# A minibinder against a thiol peroxidase

Our target was a thiol peroxidase from Vaginella massiliensis, a member of an enzyme family that reduces peroxides.

Target sequence: MEEMEQPIDVQITFKGEEVRTKGIFTRVGAFAHDFSLPDSNGKMISLSDFKGKKVVLNIFPKINTPVCAASVRKFNEEATKLTDTVVINISKDSQEEIANFCAAEGIDNVYTLSAANDNDFELNYGVGITTEPLEGLFARVVIVLNRRHEIFHQEVVPKIEQEPDYEKALAVLKEIE

Starting binder, 68 residues: QRFLFPRNLSEEFLLFLAREAFREEPNLTFEDFMEYIRGISGAEQRALARKAYEIARRENEAARRAAQ

Predicted complex (target, then binder):
Amino acid sequence: MEEMEQPIDVQITFKGEEVRTKGIFTRVGAFAHDFSLPDSNGKMISLSDFKGKKVVLNIFPKINTPVCAASVRKFNEEATKLTDTVVINISKDSQEEIANFCAAEGIDNVYTLSAANDNDFELNYGVGITTEPLEGLFARVVIVLNRRHEIFHQEVVPKIEQEPDYEKALAVLKEIE
Amino acid sequence: QRFLFPRNLSEEFLLFLAREAFREEPNLTFEDFMEYIRGISGAEQRALARKAYEIARRENEAARRAAQ
Repeated sequence: MEEMEQPIDVQITFKGEEVRTKGIFTRVGAFAHDFSLPDSNGKMISLSDFKGKKVVLNIFPKINTPVCAASVRKFNEEATKLTDTVVINISKDSQEEIANFCAAEGIDNVYTLSAANDNDFELNYGVGITTEPLEGLFARVVIVLNRRHEIFHQEVVPKIEQEPDYEKALAVLKEIE
Repeated sequence: QRFLFPRNLSEEFLLFLAREAFREEPNLTFEDFMEYIRGISGAEQRALARKAYEIARRENEAARRAAQ
């Protein structure tokens, strides 16, 4: 079995307490699993709809919390500067919660999708939290895909209450064409 | 270190890794690169890795000369 070492043994915490997840985190160098999830209007958006474009997946616990909201605003702003790139926010928030947040915050340069009624995404991406108090929500994960949707960068944020490393994700995007 | 990468890596991804490896270790040898990406095997994967390594090495040399 040929493999390359990566930091996948990241211990996840929330306010100092251990967080456990279910499924298997994706691997850098693998192709991303397809998914089909509704946007705020119920339109099903699939990852495969964006073949030929680079993708940022911004995965987080709950959109209406300070760090999640900051990440969504940051990537919404950055999306206006990126070429042939789409940003997709994914959380367990309902379609209504997403619609209200995006309308209130002027989030209109990115896709924001609800996994509230989907189990396949969280298992395929390994992001579903199994421990209290965040059980049923997602870990904070940022993934960068090339145009063939191979994974070139994955950050599993070890302290869920902290923002992801935006500079690293953006640097990877600039390097891949 | 445990193996996280798939068995077969694309040429584009190998080149990306080689460039990253040279940024961390400008004097990287091919055997150092193979250790960096340990876990891949087979003659085809090794040939692709060598191709990526040589491209990145030449880029690294050119960049170092330009910085002189």

The site combined a target loop, R27 to A30, with a hydrophobic patch around F152, V172 and I176. The binder's opening loop ran along the former, while F13 and F16 of its first helix covered the latter. Around the edge, binder S10 hydrogen-bonded to target E150, and binder E12, E20 and R23 formed salt bridges with target R148, K168 and E175, respectively.

Every structure and binding change here was computed, and none was measured in the lab. A script chose the edits, all on the binder, and each mutant was compared with the parent, meaning the best design up to that point.

## The binder's opening loop

We began with N8→R/I40→N, and the predicted association with the target seemed to hold. Neither original residue had a steady contact. The arginine only grazed target G29, and the asparagine found no partner, so the interface had little reason to respond. The parent stayed.

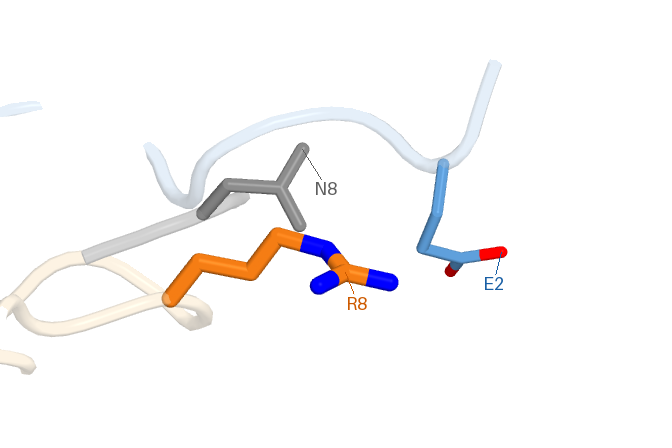
N8→R near target E2, with the old side chain gray, the new one orange and target residues blue, as in all close-ups. Each close-up shows one of several predicted models, with close polar atoms joined by dashes; a bond that most other predictions lack is treated as absent in the text.

Next came F5→Y/R7→Q/L9→F, which outperformed the parent in predicted binding. Binder R7 had been idle, but Q7 lay against target R27 and hydrogen-bonded both to it and to the backbone of V28. A neutral amide plausibly suited that arginine better than another positive charge did. Binder Y5 kept the backbone bond to target R27, and F9 covered target G29 as leucine had.

The pose also shifted: binder P6 left target G29 and A30, while binder E25 and L28 reached target M1. No single edit could claim the gain, and all three went into the new parent.

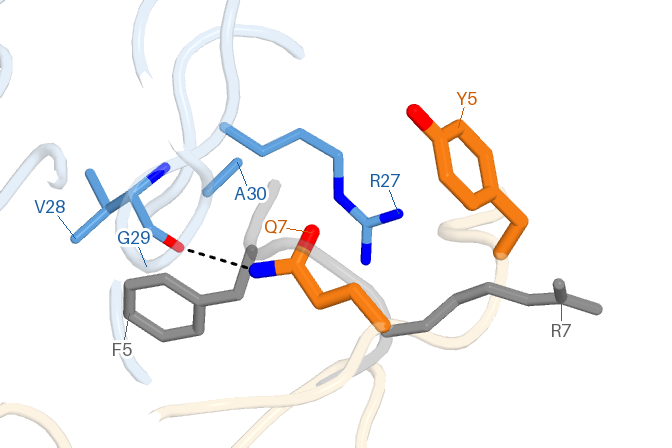
F5→Y and R7→Q beside target R27 to A30, with the old binder laid onto the new pose.

## The first helix

From what the model said, E12→D/R19→H likely diminished binding. Besides its salt bridge, binder E12 had hydrogen-bonded to target N146 and rested against F152. Aspartate lost all of that and sat near the like charge of target E177. Position 19 only brushed target E175 either way, so the likelier cause was that aspartate, one carbon shorter, lacked the reach.

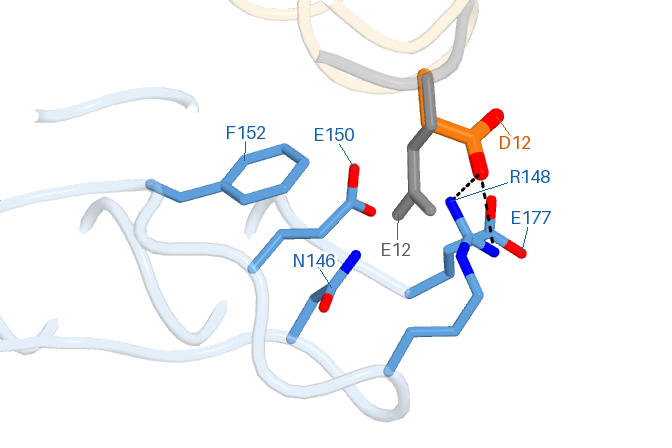
E12→D among target N146, R148, E150, F152 and E177.

For F3→L/L17→F, predicted binding was much lower. Binder L17 had nestled against target M4, whereas phenylalanine made no steady contact, perhaps because a rigid ring fitted the space poorly. Position 3 gave up a faint touch on target I8, and binder Y5 lost its backbone bond to target R27.

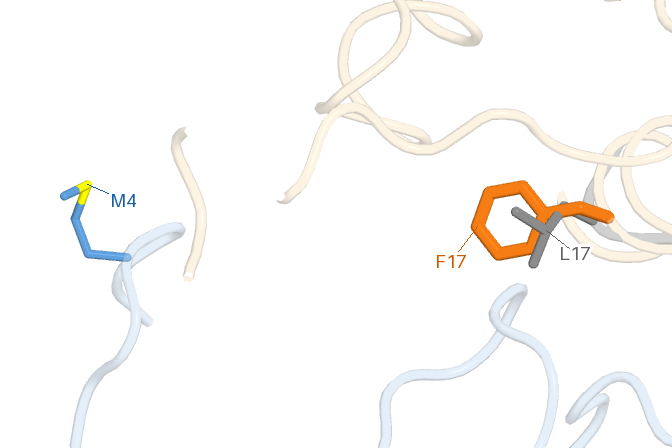
L17→F beside target M4.

The E12→M/F13→N/R38→F mutant was predicted to bind far less tightly than the parent. The model could not place it reliably, so we could read only what had been removed. That included binder E12's polar network, F13's contacts with target M4, V28, G29 and F152, and R38's salt bridges to target E3 and D9. Any of these losses might have mattered.

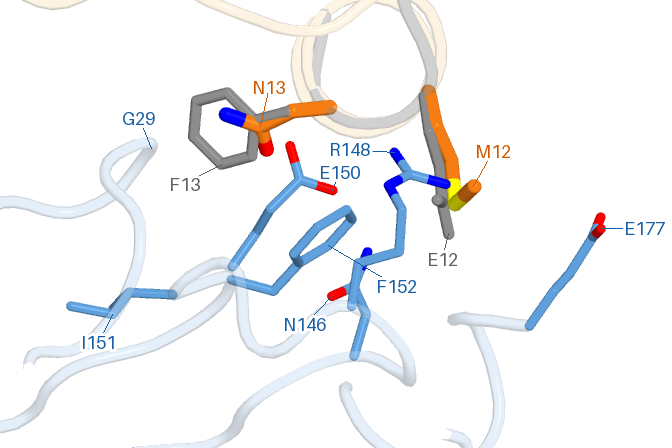
F13→N and E12→M near target G29, R148 and F152, with the mutant laid onto the parent's pose.

## Around the target's N-terminus

With E24→K/R57→K, the modelled association seemed to improve. Binder position 24 touched target M1 before and after, position 57 stayed out of contact, and binder L4 gained a contact with target I8. Those contacts did not really explain the result. One possibility was that lysine suited the target's acidic N-terminus better than glutamate did. Both edits were carried forward.

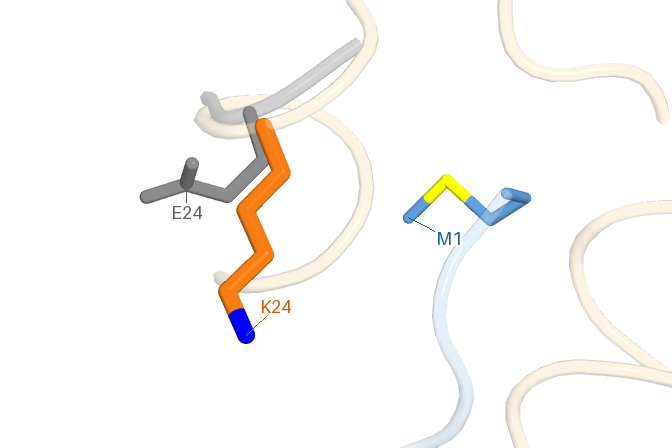
E24→K beside target M1.

The binder carrying R2→Y/E12→Y/R38→Y underperformed this new parent by a wide margin in the prediction. Binder R2 had hydrogen-bonded to the backbone of target I8, and Y2 found no steady partner. Binder Y12 merely leaned on target R148, and Y38 on target E3, with the salt bridges gone. Binder Y5 and Q7 also lost their bonds to target R27. Rings apparently supplied contact without replacing the charge pairing.

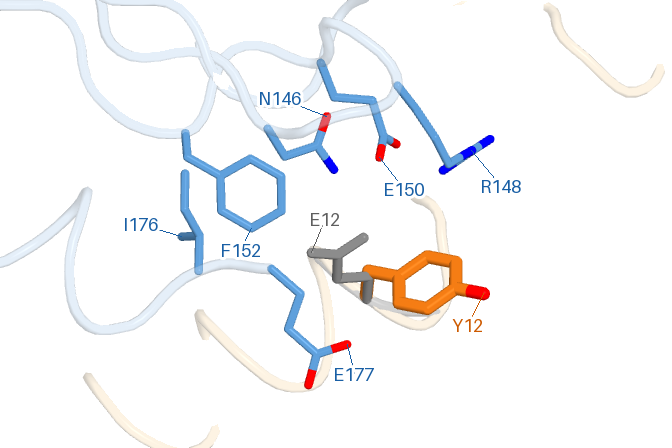
E12→Y among target N146, R148, E150 and F152.

According to the model, Y5→E/K24→I/Y36→S likely weakened binding greatly. Binder Y36 had spread across target M1, E3 and M4, with a backbone-to-backbone bond to M4, and the small serine kept none of this. Binder I24 lost target M1, E5 only skimmed target R27, and the pose moved. I read this as a failure to hold the target's tail, though the edits could not be separated.

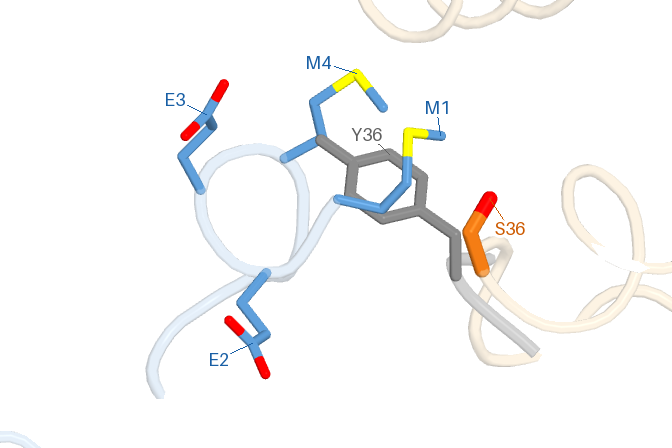
Y36→S beside target M1 to M4.

## The polar rim

For S10→L/E20→K/A21→E, computed binding was far lower, and no trustworthy pose emerged. Leucine could not supply binder S10's hydrogen bond to target E150, and lysine at 20 would have faced target K168 with a like charge. Binder A21 had been just within reach of target M1, so a glutamate there might also have been unwelcome.

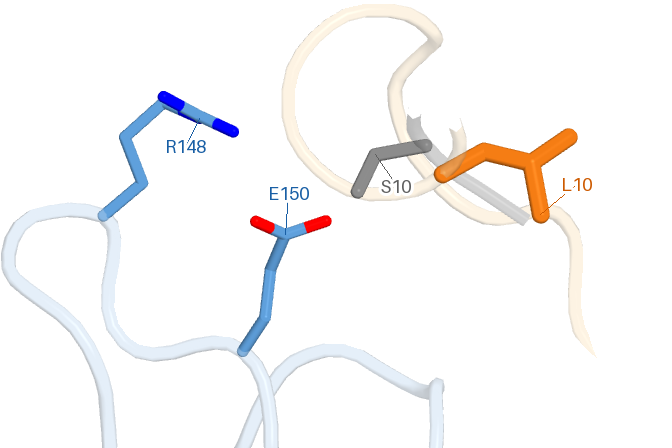
S10→L near target R148 and E150, with the mutant laid onto the parent's pose.

The Q7→R/K24→E mutant was expected to bind much less tightly than the parent. Both edits restored starting residues. Binder R7 again had no steady contact, E24 barely reached target M1, and Y5 lost its backbone bond to target R27. This fitted the idea that each restored charge sat near charges of its own sign.

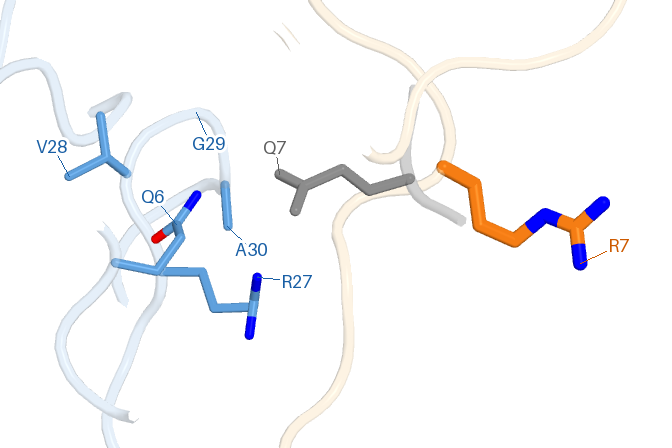
Q7→R beside target Q6 and R27 to A30.

With R2→L/R23→A/E25→L, the predicted association seemed to deteriorate sharply. Binder L2 only brushed target I8 and I24, without the hydrogen bond, and A23 could not bridge to target E175. Binder L25 still touched target M1, which made the missing arginines the more natural suspects.

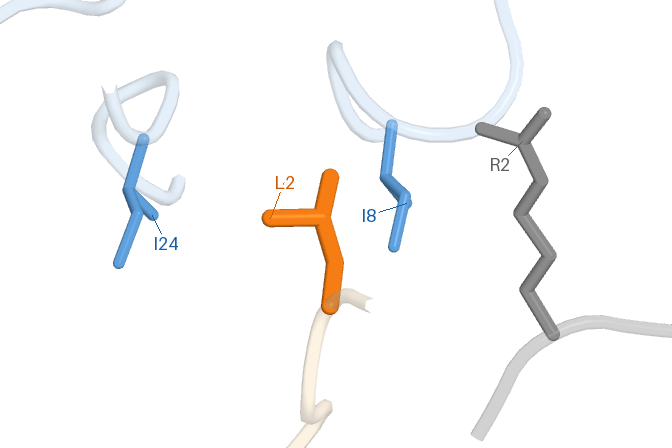
R2→L near target I8 and I24, with the old binder laid onto the new pose.

Carrying N8→D/K24→E/E25→N, the binder fell short of the parent in modelled binding. Binder E24 now sat close to target E2, the like-charge encounter we had suspected. Binder N25 kept target M1, D8 made no steady contact, and R38 lost its salt bridge to target D9.

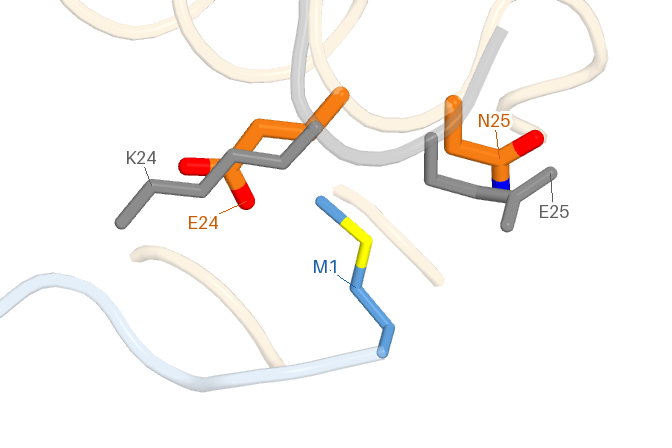
E25→N and K24→E beside target M1.

## The stretch from target I8 to R27

The model suggested that L4→G/R38→V likely reduced binding. Binder L4 had fitted among target Q6, I8 and R27, while glycine hardly touched R27, and the neighboring Y5 and Q7 lost their bonds to it. The leucine may have steadied that loop. Binder V38 still contacted target E3 and M4 but could form no salt bridges.

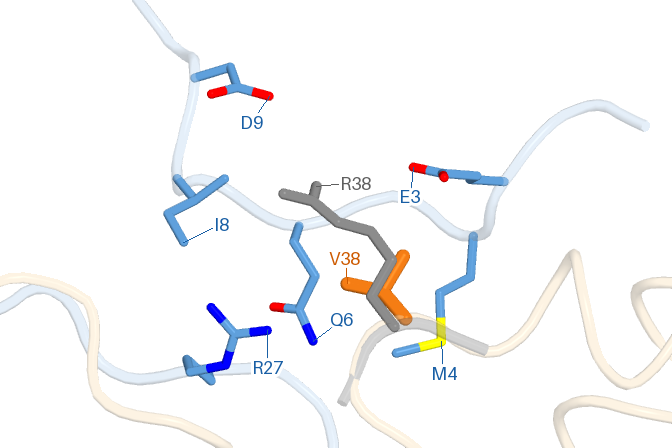
R38→V near target E3, M4 and D9.

For Q7→I/F16→M, predicted binding was much lower. Binder I7 lay against target R27 and G29 but had no amide for hydrogen bonding. Binder M16 kept target F152 yet lost V172, E175 and I176, suggesting that a slender chain could not cover the patch as the ring had.

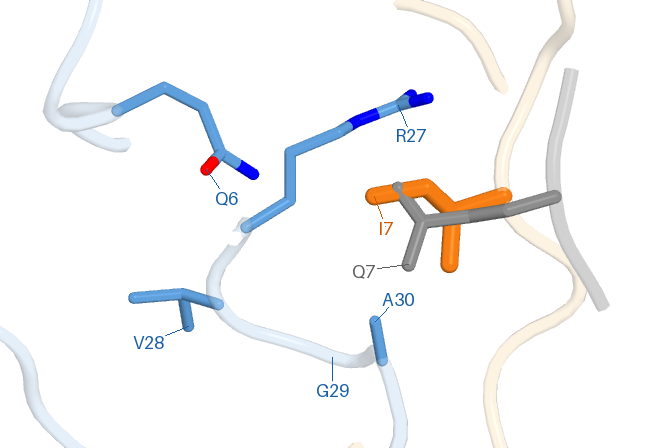
Q7→I beside target Q6 and R27 to A30.

The Q7→R/F9→L mutant bound far less tightly than the parent in the model. Binder R7 once more found no partner, while L9 still covered target G29. The pose shifted, and binder F13 and E25 lost target M4 and M1. Since Y5 was retained, that tyrosine seemed insufficient by itself to sustain the earlier gain.

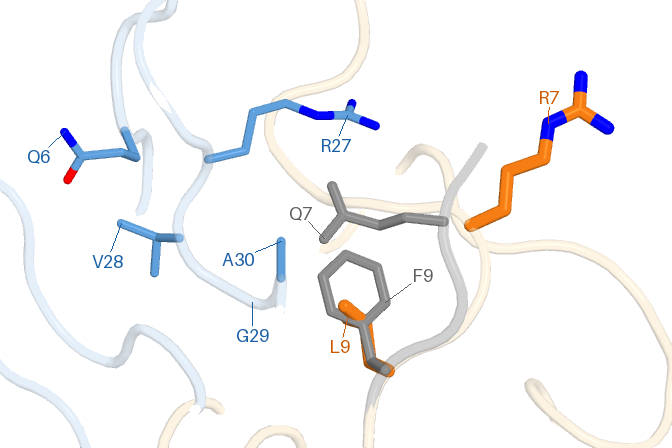
Q7→R and F9→L near target Q6 and R27 to A30.

With L4→I/F13→W/A21→T, the computed association seemed to worsen greatly. Binder W13 kept target V28, G29 and F152 but lost M4, and T21 made no steady contact. In a shifted pose, binder R2 and I4 formed backbone bonds with target F25, while Y5 and Q7 let go of target R27. The new bonds apparently did not make up for the old arrangement.

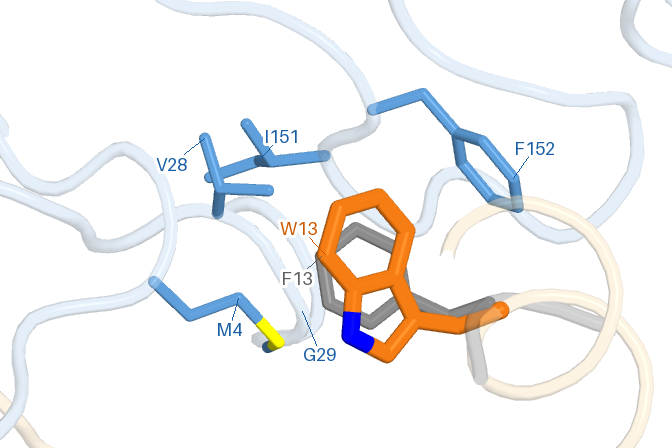
F13→W among target M4, V28, G29 and F152.

The binder with L4→R/E35→R underperformed the parent in predicted binding. Binder R4 made no steady contact, and Q7 lost its hydrogen bond to target R27. Position 35 only skimmed target E3 with either charge, so the loss of the leucine was the more plausible cause.

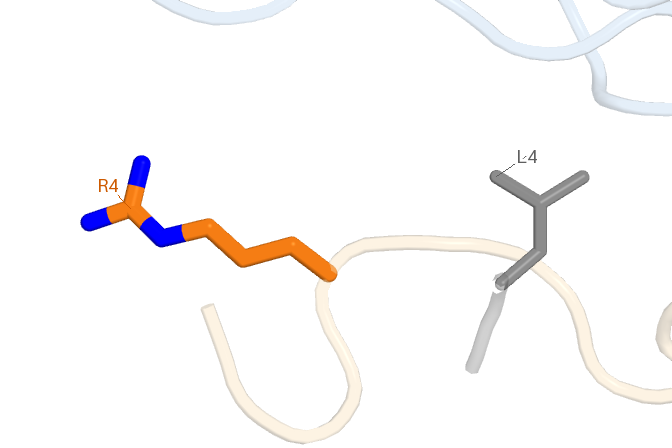
L4→R with the old binder laid onto the new pose and no target residue close enough to be drawn.

## What this target wants

The best design carried F5→Y/R7→Q/L9→F/E24→K/R57→K. Its interface was modelled with confidence, and its predicted binding was far better than that of the start.

Final sequence: QRFLYPQNFSEEFLLFLAREAFRKEPNLTFEDFMEYIRGISGAEQRALARKAYEIAKRENEAARRAAQ

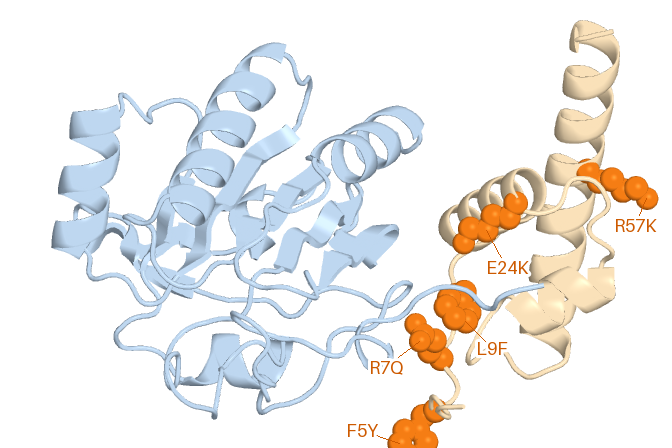
The final complex, with the target pale blue, the binder pale orange and side chains that differ from the start as orange spheres.

Every mutant combined edits, so the preferences at single positions remained inferences. The predictions favored a hydrophobic center, with binder F13 spanning target M4, V28, G29 and F152, and binder F16 covering the patch from target F152 to I176. In the binder's loop they favored leucine at 4, a backbone bond from Y5 to target R27, and a neutral, hydrogen-bonding glutamine at 7. The target's N-terminal tail was best held by binder L17, Y36, a lysine at 24 and an arginine at 38.

Around the rim, the predictions favored matched polar partners: binder R2 with the backbone of target I8, S10 with target E150, a full-length glutamate at 12 with target N146 and R148, E20 with target K168, and R23 with target E175. They argued against resizing the central aromatics, trading salt bridges for hydrophobic bulk, and placing a positive charge beside target R27 or a negative one at binder position 24, next to the acidic tail.